The surface this binder covers, on a bacterial KTSC domain-containing protein, is a patch of strands and loops where arginines and aspartates lie among aromatic rings and proline. The binder is an antibody Fv with chains VH and VL. Every structure and binding outcome described here comes from computation, and none from measurement.

Target sequence: MPSSVIRRFSYDEAARRLRLTFVSGAVYDYDDVPPEVAKGLAQASSKGRFFGLRVRDRYPCRRVFSARQSSDARPGR

Starting design: VH: QITLKESGPTLVKPTQTLTLTCTVSGFSLTDKAVHWIRQPPGKALEWLGVIFGAGYKRYNAAFMSRLTITKDNSKNQVVLTMNNMDPVDTATYYCARAGDDIFFLEYWGQGTLVTVSS VL: DIQMTQSPSSLSASVGDRVTITCKASQDVEDELAWYQQKPGKAPKLLIYDATSRLTGVPDRFSGSGYGTDFTFTISSLQPEDIATYFCQQNARGEYTFGQGTKLEIK

In silico complex, binder last:
Amino acid sequence: MPSSVIRRFSYDEAARRLRLTFVSGAVYDYDDVPPEVAKGLAQASSKGRFFGLRVRDRYPCRRVFSARQSSDARPGR
Amino acid sequence: QITLKESGPTLVKPTQTLTLTCTVSGFSLTDKAVHWIRQPPGKALEWLGVIFGAGYKRYNAAFMSRLTITKDNSKNQVVLTMNNMDPVDTATYYCARAGDDIFFLEYWGQGTLVTVSS
Amino acid sequence: DIQMTQSPSSLSASVGDRVTITCKASQDVEDELAWYQQKPGKAPKLLIYDATSRLTGVPDRFSGSGYGTDFTFTISSLQPEDIATYFCQQNARGEYTFGQGTKLEIK
Repeated sequence: MPSSVIRRFSYDEAARRLRLTFVSGAVYDYDDVPPEVAKGLAQASSKGRFFGLRVRDRYPCRRVFSARQSSDARPGR
Repeated sequence: QITLKESGPTLVKPTQTLTLTCTVSGFSLTDKAVHWIRQPPGKALEWLGVIFGAGYKRYNAAFMSRLTITKDNSKNQVVLTMNNMDPVDTATYYCARAGDDIFFLEYWGQGTLVTVSS
Repeated sequence: DIQMTQSPSSLSASVGDRVTITCKASQDVEDELAWYQQKPGKAPKLLIYDATSRLTGVPDRFSGSGYGTDFTFTISSLQPEDIATYFCQQNARGEYTFGQGTKLEIK
């Protein structure tokens, strides 16, 4: 389970893909996210609360793995 | 109290379409995804698919050609439709949802056994 | 997709024994792994999530460990009520895949 505390996020409007990096180091892509939801997250005073109320379980997601993720031990993961 | 309950026919003939309904209580279908999972007698659990709070769906590739999941948020119902049933589809069918802060299935229905036979 | 292989497929142990069950993923799932208990005629019950975290109300004799592809589920002191089938499950990469299960009996 990722921490509810978000380290950073990015949004690809053309793909409607919201990428979240949690402080745990976990990265998730959320698909089919409307631009207004991504804007709401950017403007939220508590991004973790906004994520739980408006993003989690509302849109499809997947864990994102890098090319070095499965064989590399990285600090902070 | 969060509950999920499966209902529908317990006997289906080969080639027929199965329709199962998951009725939920204690949470809103706009807030949580609901999954369908089945278990053939004595065998492993098989994930079938999911419908998300915003209405998007994902299906197990092995079933996606004959599987449809829909929902009615106001009736608290999620519906599984599986076409062209075969005796190998005999299984207990479950609906389930994840925990509030947990990405794994914390809440399960009791399951309903569906037998597919002539 | 990611296949989950459990070992052993069944085992028999005495009350008080330490029991260990392993689960191997065909691809890296990091910590996106859970362990479930299923008693006959019942739905699965989630015990361990995120590889090592015990769900509230689960006795501390149940534990999980591992990261990546190799995972272990342990019952530190087997109790009579622990008779069940135990499953691992991953949810990495947007789908859920279950292990084939380990049937645990008490002799």

Numbering runs sequentially along each chain and follows no antibody scheme. Binder residues carry VH or VL, and all others belong to the target.

In the starting design, the VH loops gather around the target stretch R56, D57, R58, Y59 and P60, with CDR-H3 also reaching target Y28. In CDR-L1, VL E30, VL D31 and VL E32 form salt bridges with target R63, while CDR-L3 rests on target F65. Each round makes one edit to the parent, the best design so far, and is judged against it.

Round 1 makes VH G53L in CDR-H2, and predicted affinity decreases sharply. The glycine forms a backbone-to-backbone hydrogen bond with target D57, whereas the leucine variant cannot be placed reliably on the target. Backbones this close probably leave little room for a side chain, or the loop may need a shape that glycine adopts most easily. Glycine stays.

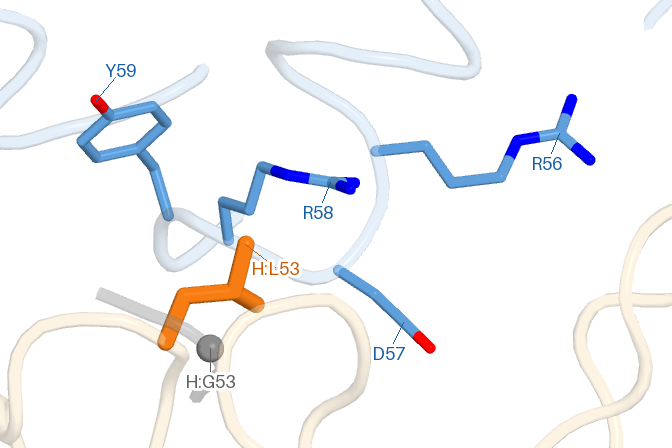
VH G53L laid onto the parent's pose near target D57 and R58, with the old side chain gray, the new one orange and target residues blue. In every panel, a dashed line is a polar contact in that particular model; only those that persist from model to model count as bonds in the text.

Round 2, VH I102Y in CDR-H3, leaves predicted affinity about the same. Isoleucine only grazes target R56, and the tyrosine residue hydrogen-bonds to it through its backbone. Meanwhile, hydrogen bonds from VH A33 to target D57 and from VH Y56 to target D32 disappear. Gain and loss may cancel, and the edit is not kept.

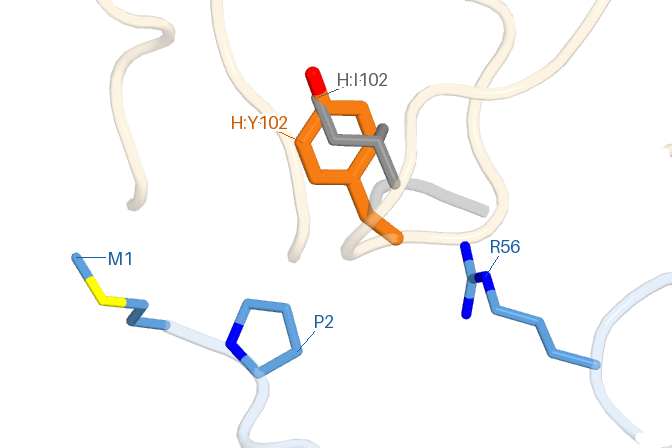
VH I102Y beside target M1, P2 and R56.

With VH F103S, also in CDR-H3, round 3 comes out level in the prediction. Phenylalanine lies against target Y28 and R56, while serine merely brushes target M1, and the VH A33 hydrogen bond to target D57 is lost. Since the ring can go at so little cost, it seems to bring little net benefit. The parent stands.

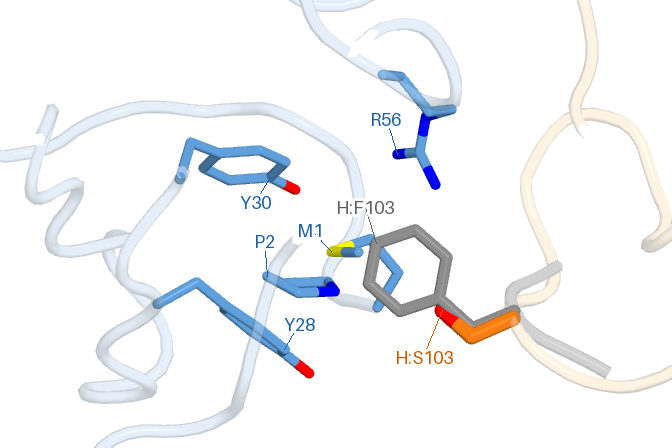
VH F103S with target M1, Y28 and R56.

Round 4 tries VL G94L in CDR-L3, with no clear change in predicted binding. Glycine sits just within reach of target R62, and leucine finds no lasting partner. A hydrophobic side chain generally helps only if it has a surface to bury against. The edit is set aside.

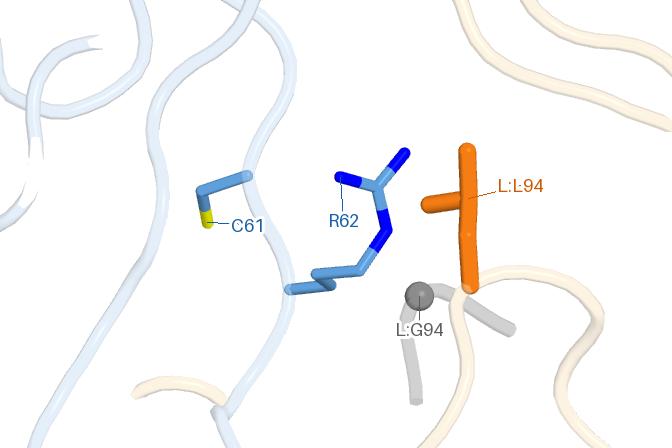
VL G94L near target C61 and R62.

In round 5, VL E30I in CDR-L1 is expected to bind about as well as the parent. Glutamate pairs with target R63 and leans on F65. Isoleucine packs against both but gives up the salt bridge, and VL E32 stops packing against target R63. The neighbouring acids still pair with that arginine, which may make this charge dispensable. Glutamate remains.

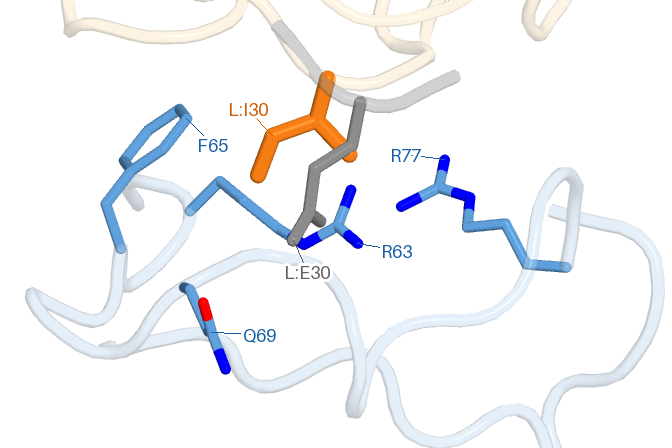
VL E30I beside target R63 and F65.

Round 6 makes VL D50A in CDR-L2, and predicted affinity holds steady. Neither residue keeps a contact with the target, as fits a position outside the working interface. On the other chain, VH D31 loses its backbone hydrogen bond to target R58 without evident cost. The parent is unchanged.

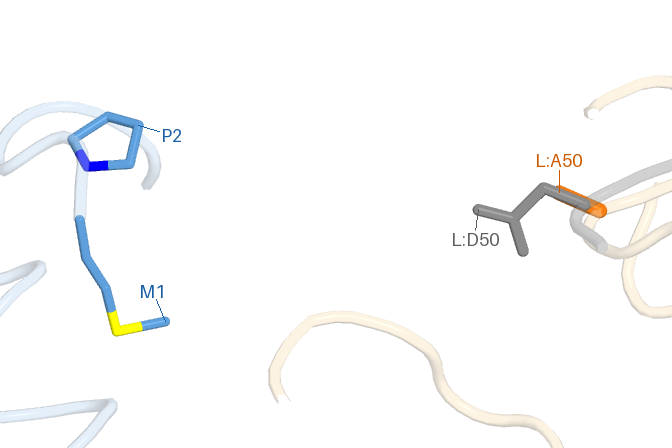
VL D50A with target M1 and P2.

VH F52Y in CDR-H2, the edit of round 7, gives an equally good predicted binder. Either ring lies along target D57, R58, Y59 and P60, although the variant lacks the VH A33 hydrogen bond to D57. The added hydroxyl appears to be tolerated without contributing, and phenylalanine stays.

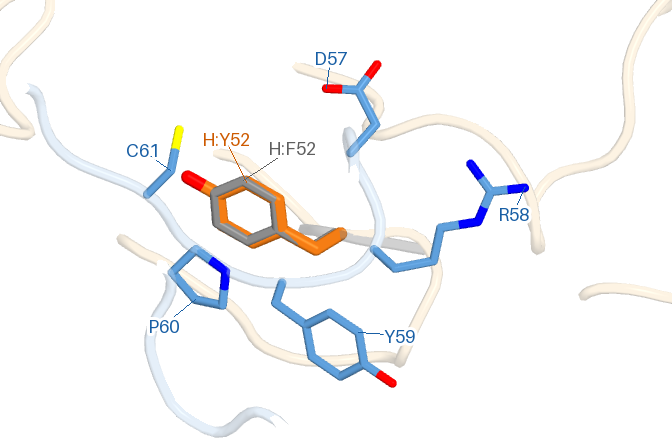
VH F52Y against target D57, R58, Y59 and P60.

Round 8 makes VH F103R, and predicted affinity increases. Arginine keeps the packing against target Y28 but not that against R56. Elsewhere, framework residue VL Y67 meets target P75, and VH A33 loses its hydrogen bond to target D57. Arginine can lay its long chain or flat charged tip against a ring while remaining well solvated, which may suit this partly polar site. The new framework contact may also help. This variant becomes the parent.

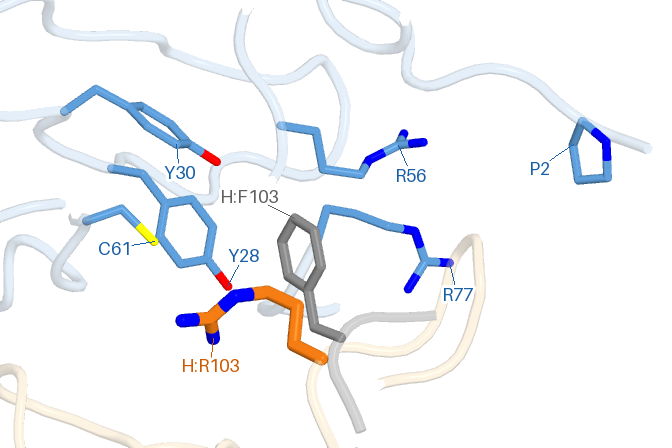
VH F103R among target Y28, R56, C61 and R77.

Round 9 reverses a charge in CDR-L3 with VL R93D and comes out neither ahead nor behind in the prediction. Arginine rests on target F65, whereas aspartate only skims target R62, and VL Y67 leaves target P75. A negative charge near this arginine-rich strand might offset the lost packing, although no salt bridge forms. The edit is dropped.

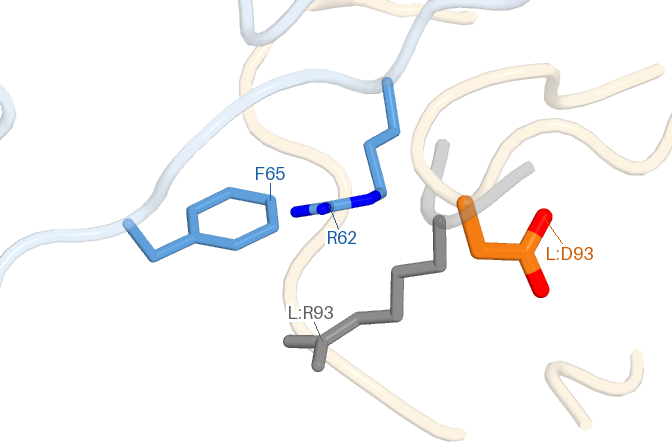
VL R93D with target R62 and F65.

In round 10, VH F52M is a much poorer predicted binder. Methionine still touches target D57, Y59 and P60 but misses R58, and VL A92 comes away from target F65. Given that tyrosine is tolerated here, the likely need is for a broad, rigid ring, which a flexible chain cannot replace simply by being hydrophobic. The parent keeps phenylalanine.

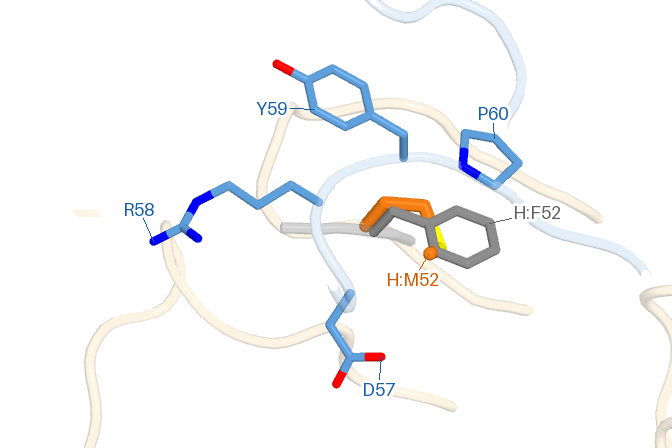
VH F52M against target D57, R58, Y59 and P60.

Round 11 introduces VL G94E, and predicted affinity is essentially unchanged. Where glycine makes glancing contact with target C61 and R62, glutamate forms a salt bridge with R62, while the contact between VL Y67 and target P75 is lost. A surface ion pair often does little more than repay the cost of displacing water, as may be the case here. Glycine is retained.

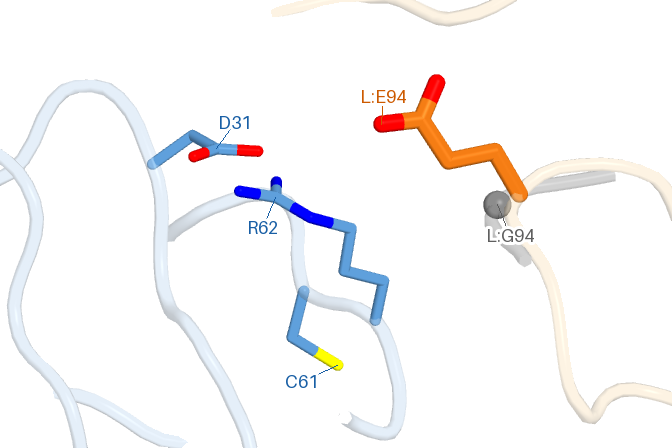
VL G94E near target D31, C61 and R62.

Round 12 repeats VH F52Y, now alongside VH R103, and the prediction is again a tie. Tyrosine covers target R58, Y59 and P60 but no longer D57, and VL Y67 parts from target P75. The two rings thus look interchangeable in both backgrounds. The parent carries on as it is.

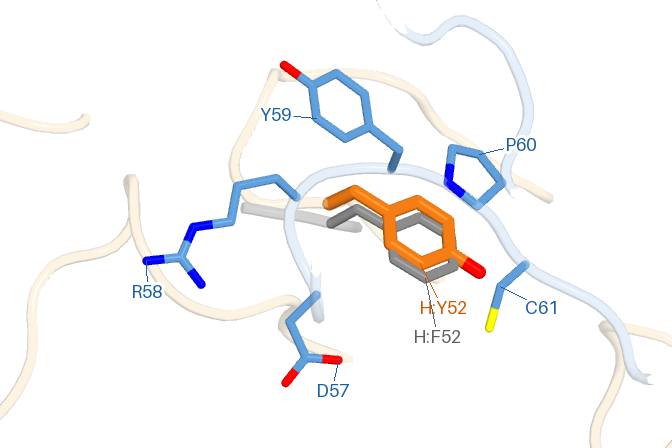
VH F52Y beside the target stretch from D57 to C61.

Round 13 makes VH Y56P in CDR-H2, and predicted affinity increases greatly. Tyrosine packs against target D32, Y59 and P60 and hydrogen-bonds to the backbone of D32. Proline keeps only the packing with D32 and P60, so the contacts do not explain the gain. One possibility is that proline, by restricting the backbone, holds CDR-H2 in a shape that fits the target loop. The edit joins VH R103 in the new parent.

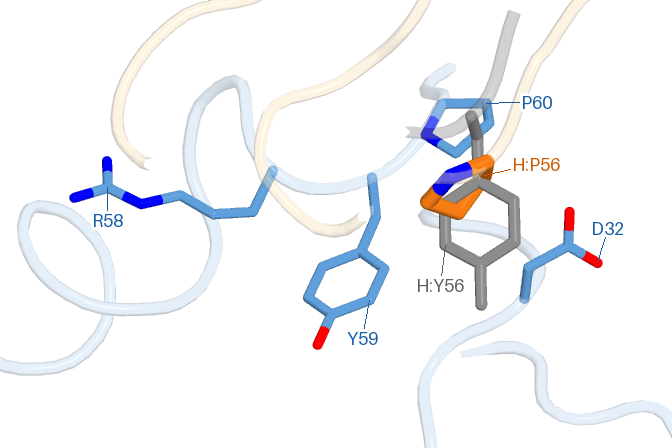
VH Y56P with target D32, R58, Y59 and P60.

With VH R103V, round 14 comes out behind in the prediction. The contact with target Y28 goes, and valine settles against target M1 instead. This short, branched side chain lacks both the reach and the charge of arginine, and either loss could matter. Arginine stays.

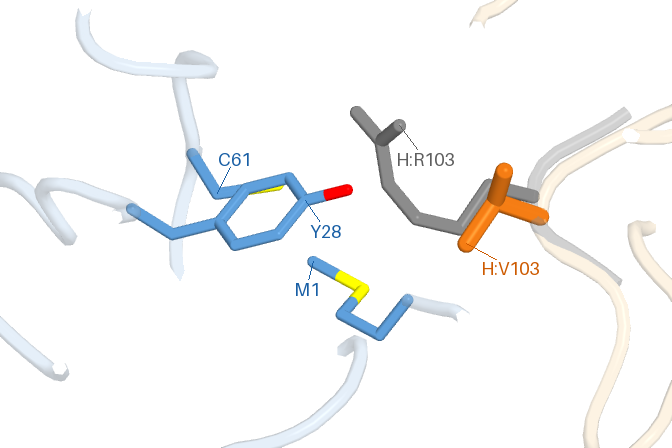
VH R103V near target M1, Y28 and C61.

Round 15 tries VH R103W, which is expected to be a weaker binder than the parent. Tryptophan keeps target Y28 and adds packing against target R56, C61 and R77, so a wider contact is not enough. With phenylalanine, serine and valine also considered, the position seems to reward arginine's charge or flexible reach more than bulk. The edit is not carried forward.

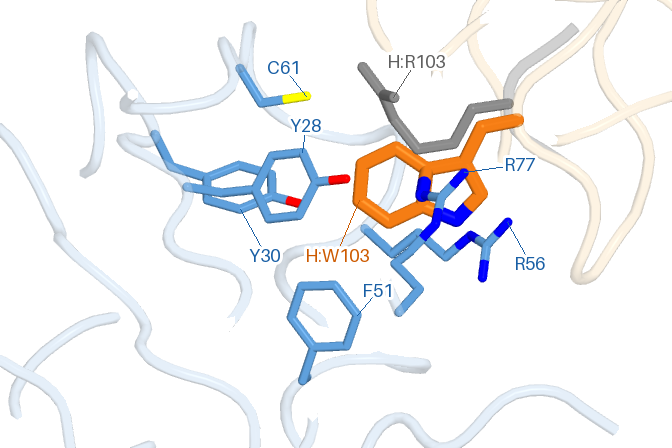
VH R103W among target Y28, R56, C61 and R77.

In round 16, VH K32Y in CDR-H1 leaves predicted affinity about where it is. Lysine packs against target D57 and forms a salt bridge with it, while tyrosine makes only faint contact with target R56 and D57. In exchange, the VH A33 backbone regains hydrogen bonding to D57, and VL E32 packs against target Y28, which may compensate. The parent keeps lysine.

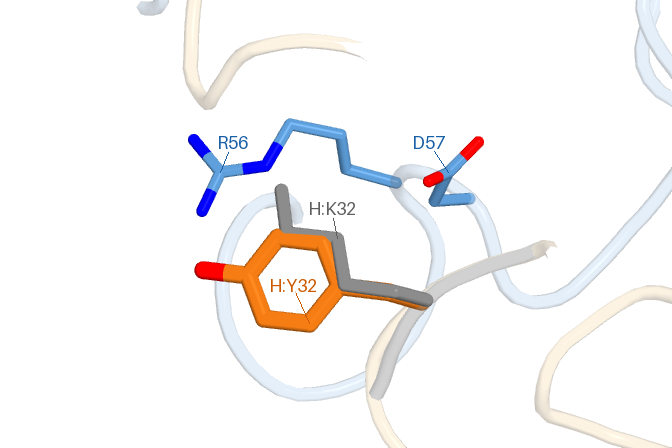
VH K32Y beside target R56 and D57.

The best design of the series is the round 13 variant, VH Y56P/F103R, with VL unchanged. It is a far better predicted binder than the starting design, and its interface is modelled with confidence.

Final design: VH: QITLKESGPTLVKPTQTLTLTCTVSGFSLTDKAVHWIRQPPGKALEWLGVIFGAGPKRYNAAFMSRLTITKDNSKNQVVLTMNNMDPVDTATYYCARAGDDIRFLEYWGQGTLVTVSS VL: DIQMTQSPSSLSASVGDRVTITCKASQDVEDELAWYQQKPGKAPKLLIYDATSRLTGVPDRFSGSGYGTDFTFTISSLQPEDIATYFCQQNARGEYTFGQGTKLEIK

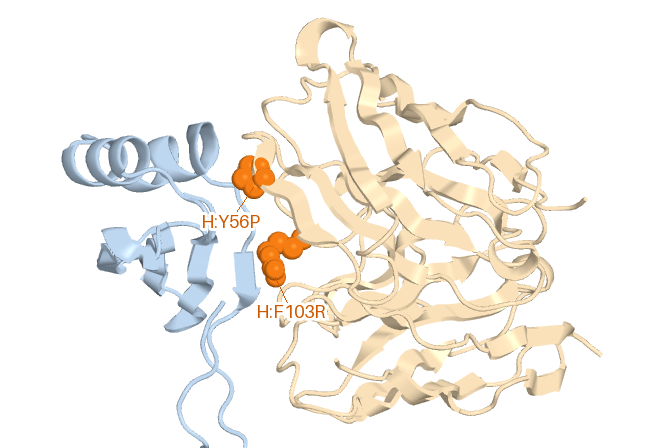
The whole final complex, with the target pale blue, the binder pale orange and the side chains changed by VH Y56P/F103R as orange spheres.

Against this target, the predictions favor above all a close fit between CDR-H2 and the target loop from D57 to P60, since all the large changes arise from edits in that CDR. They prefer an aromatic ring at VH 52, either phenylalanine or tyrosine, with glycine at VH 53 and proline at VH 56. In this arrangement, VH G53 and VH A54 bond backbone to backbone with target D57 and R58. In CDR-H3, arginine lying against target Y28 is the best of the residues tried at VH 103.

Complementary charges surround this core in the model. VH D31 pairs with target R58, VH K32 with target D57, VH R58 with target D32, VH D101 with target R56, and the acids at VL 30 to 32 with target R63. CDR-L3 adds packing against target F65. The charges at VH 32, VL 30 and VL 93 can each be replaced with little predicted effect, while the other pairs are untested.

The predictions argue against a bulky residue such as leucine at VH 53, methionine in place of the ring at VH 52, and valine or tryptophan in place of arginine at VH 103. They also give no reason to add contacts for their own sake, as neither a new salt bridge at VL 94 nor wider packing at VH 103 raises predicted affinity.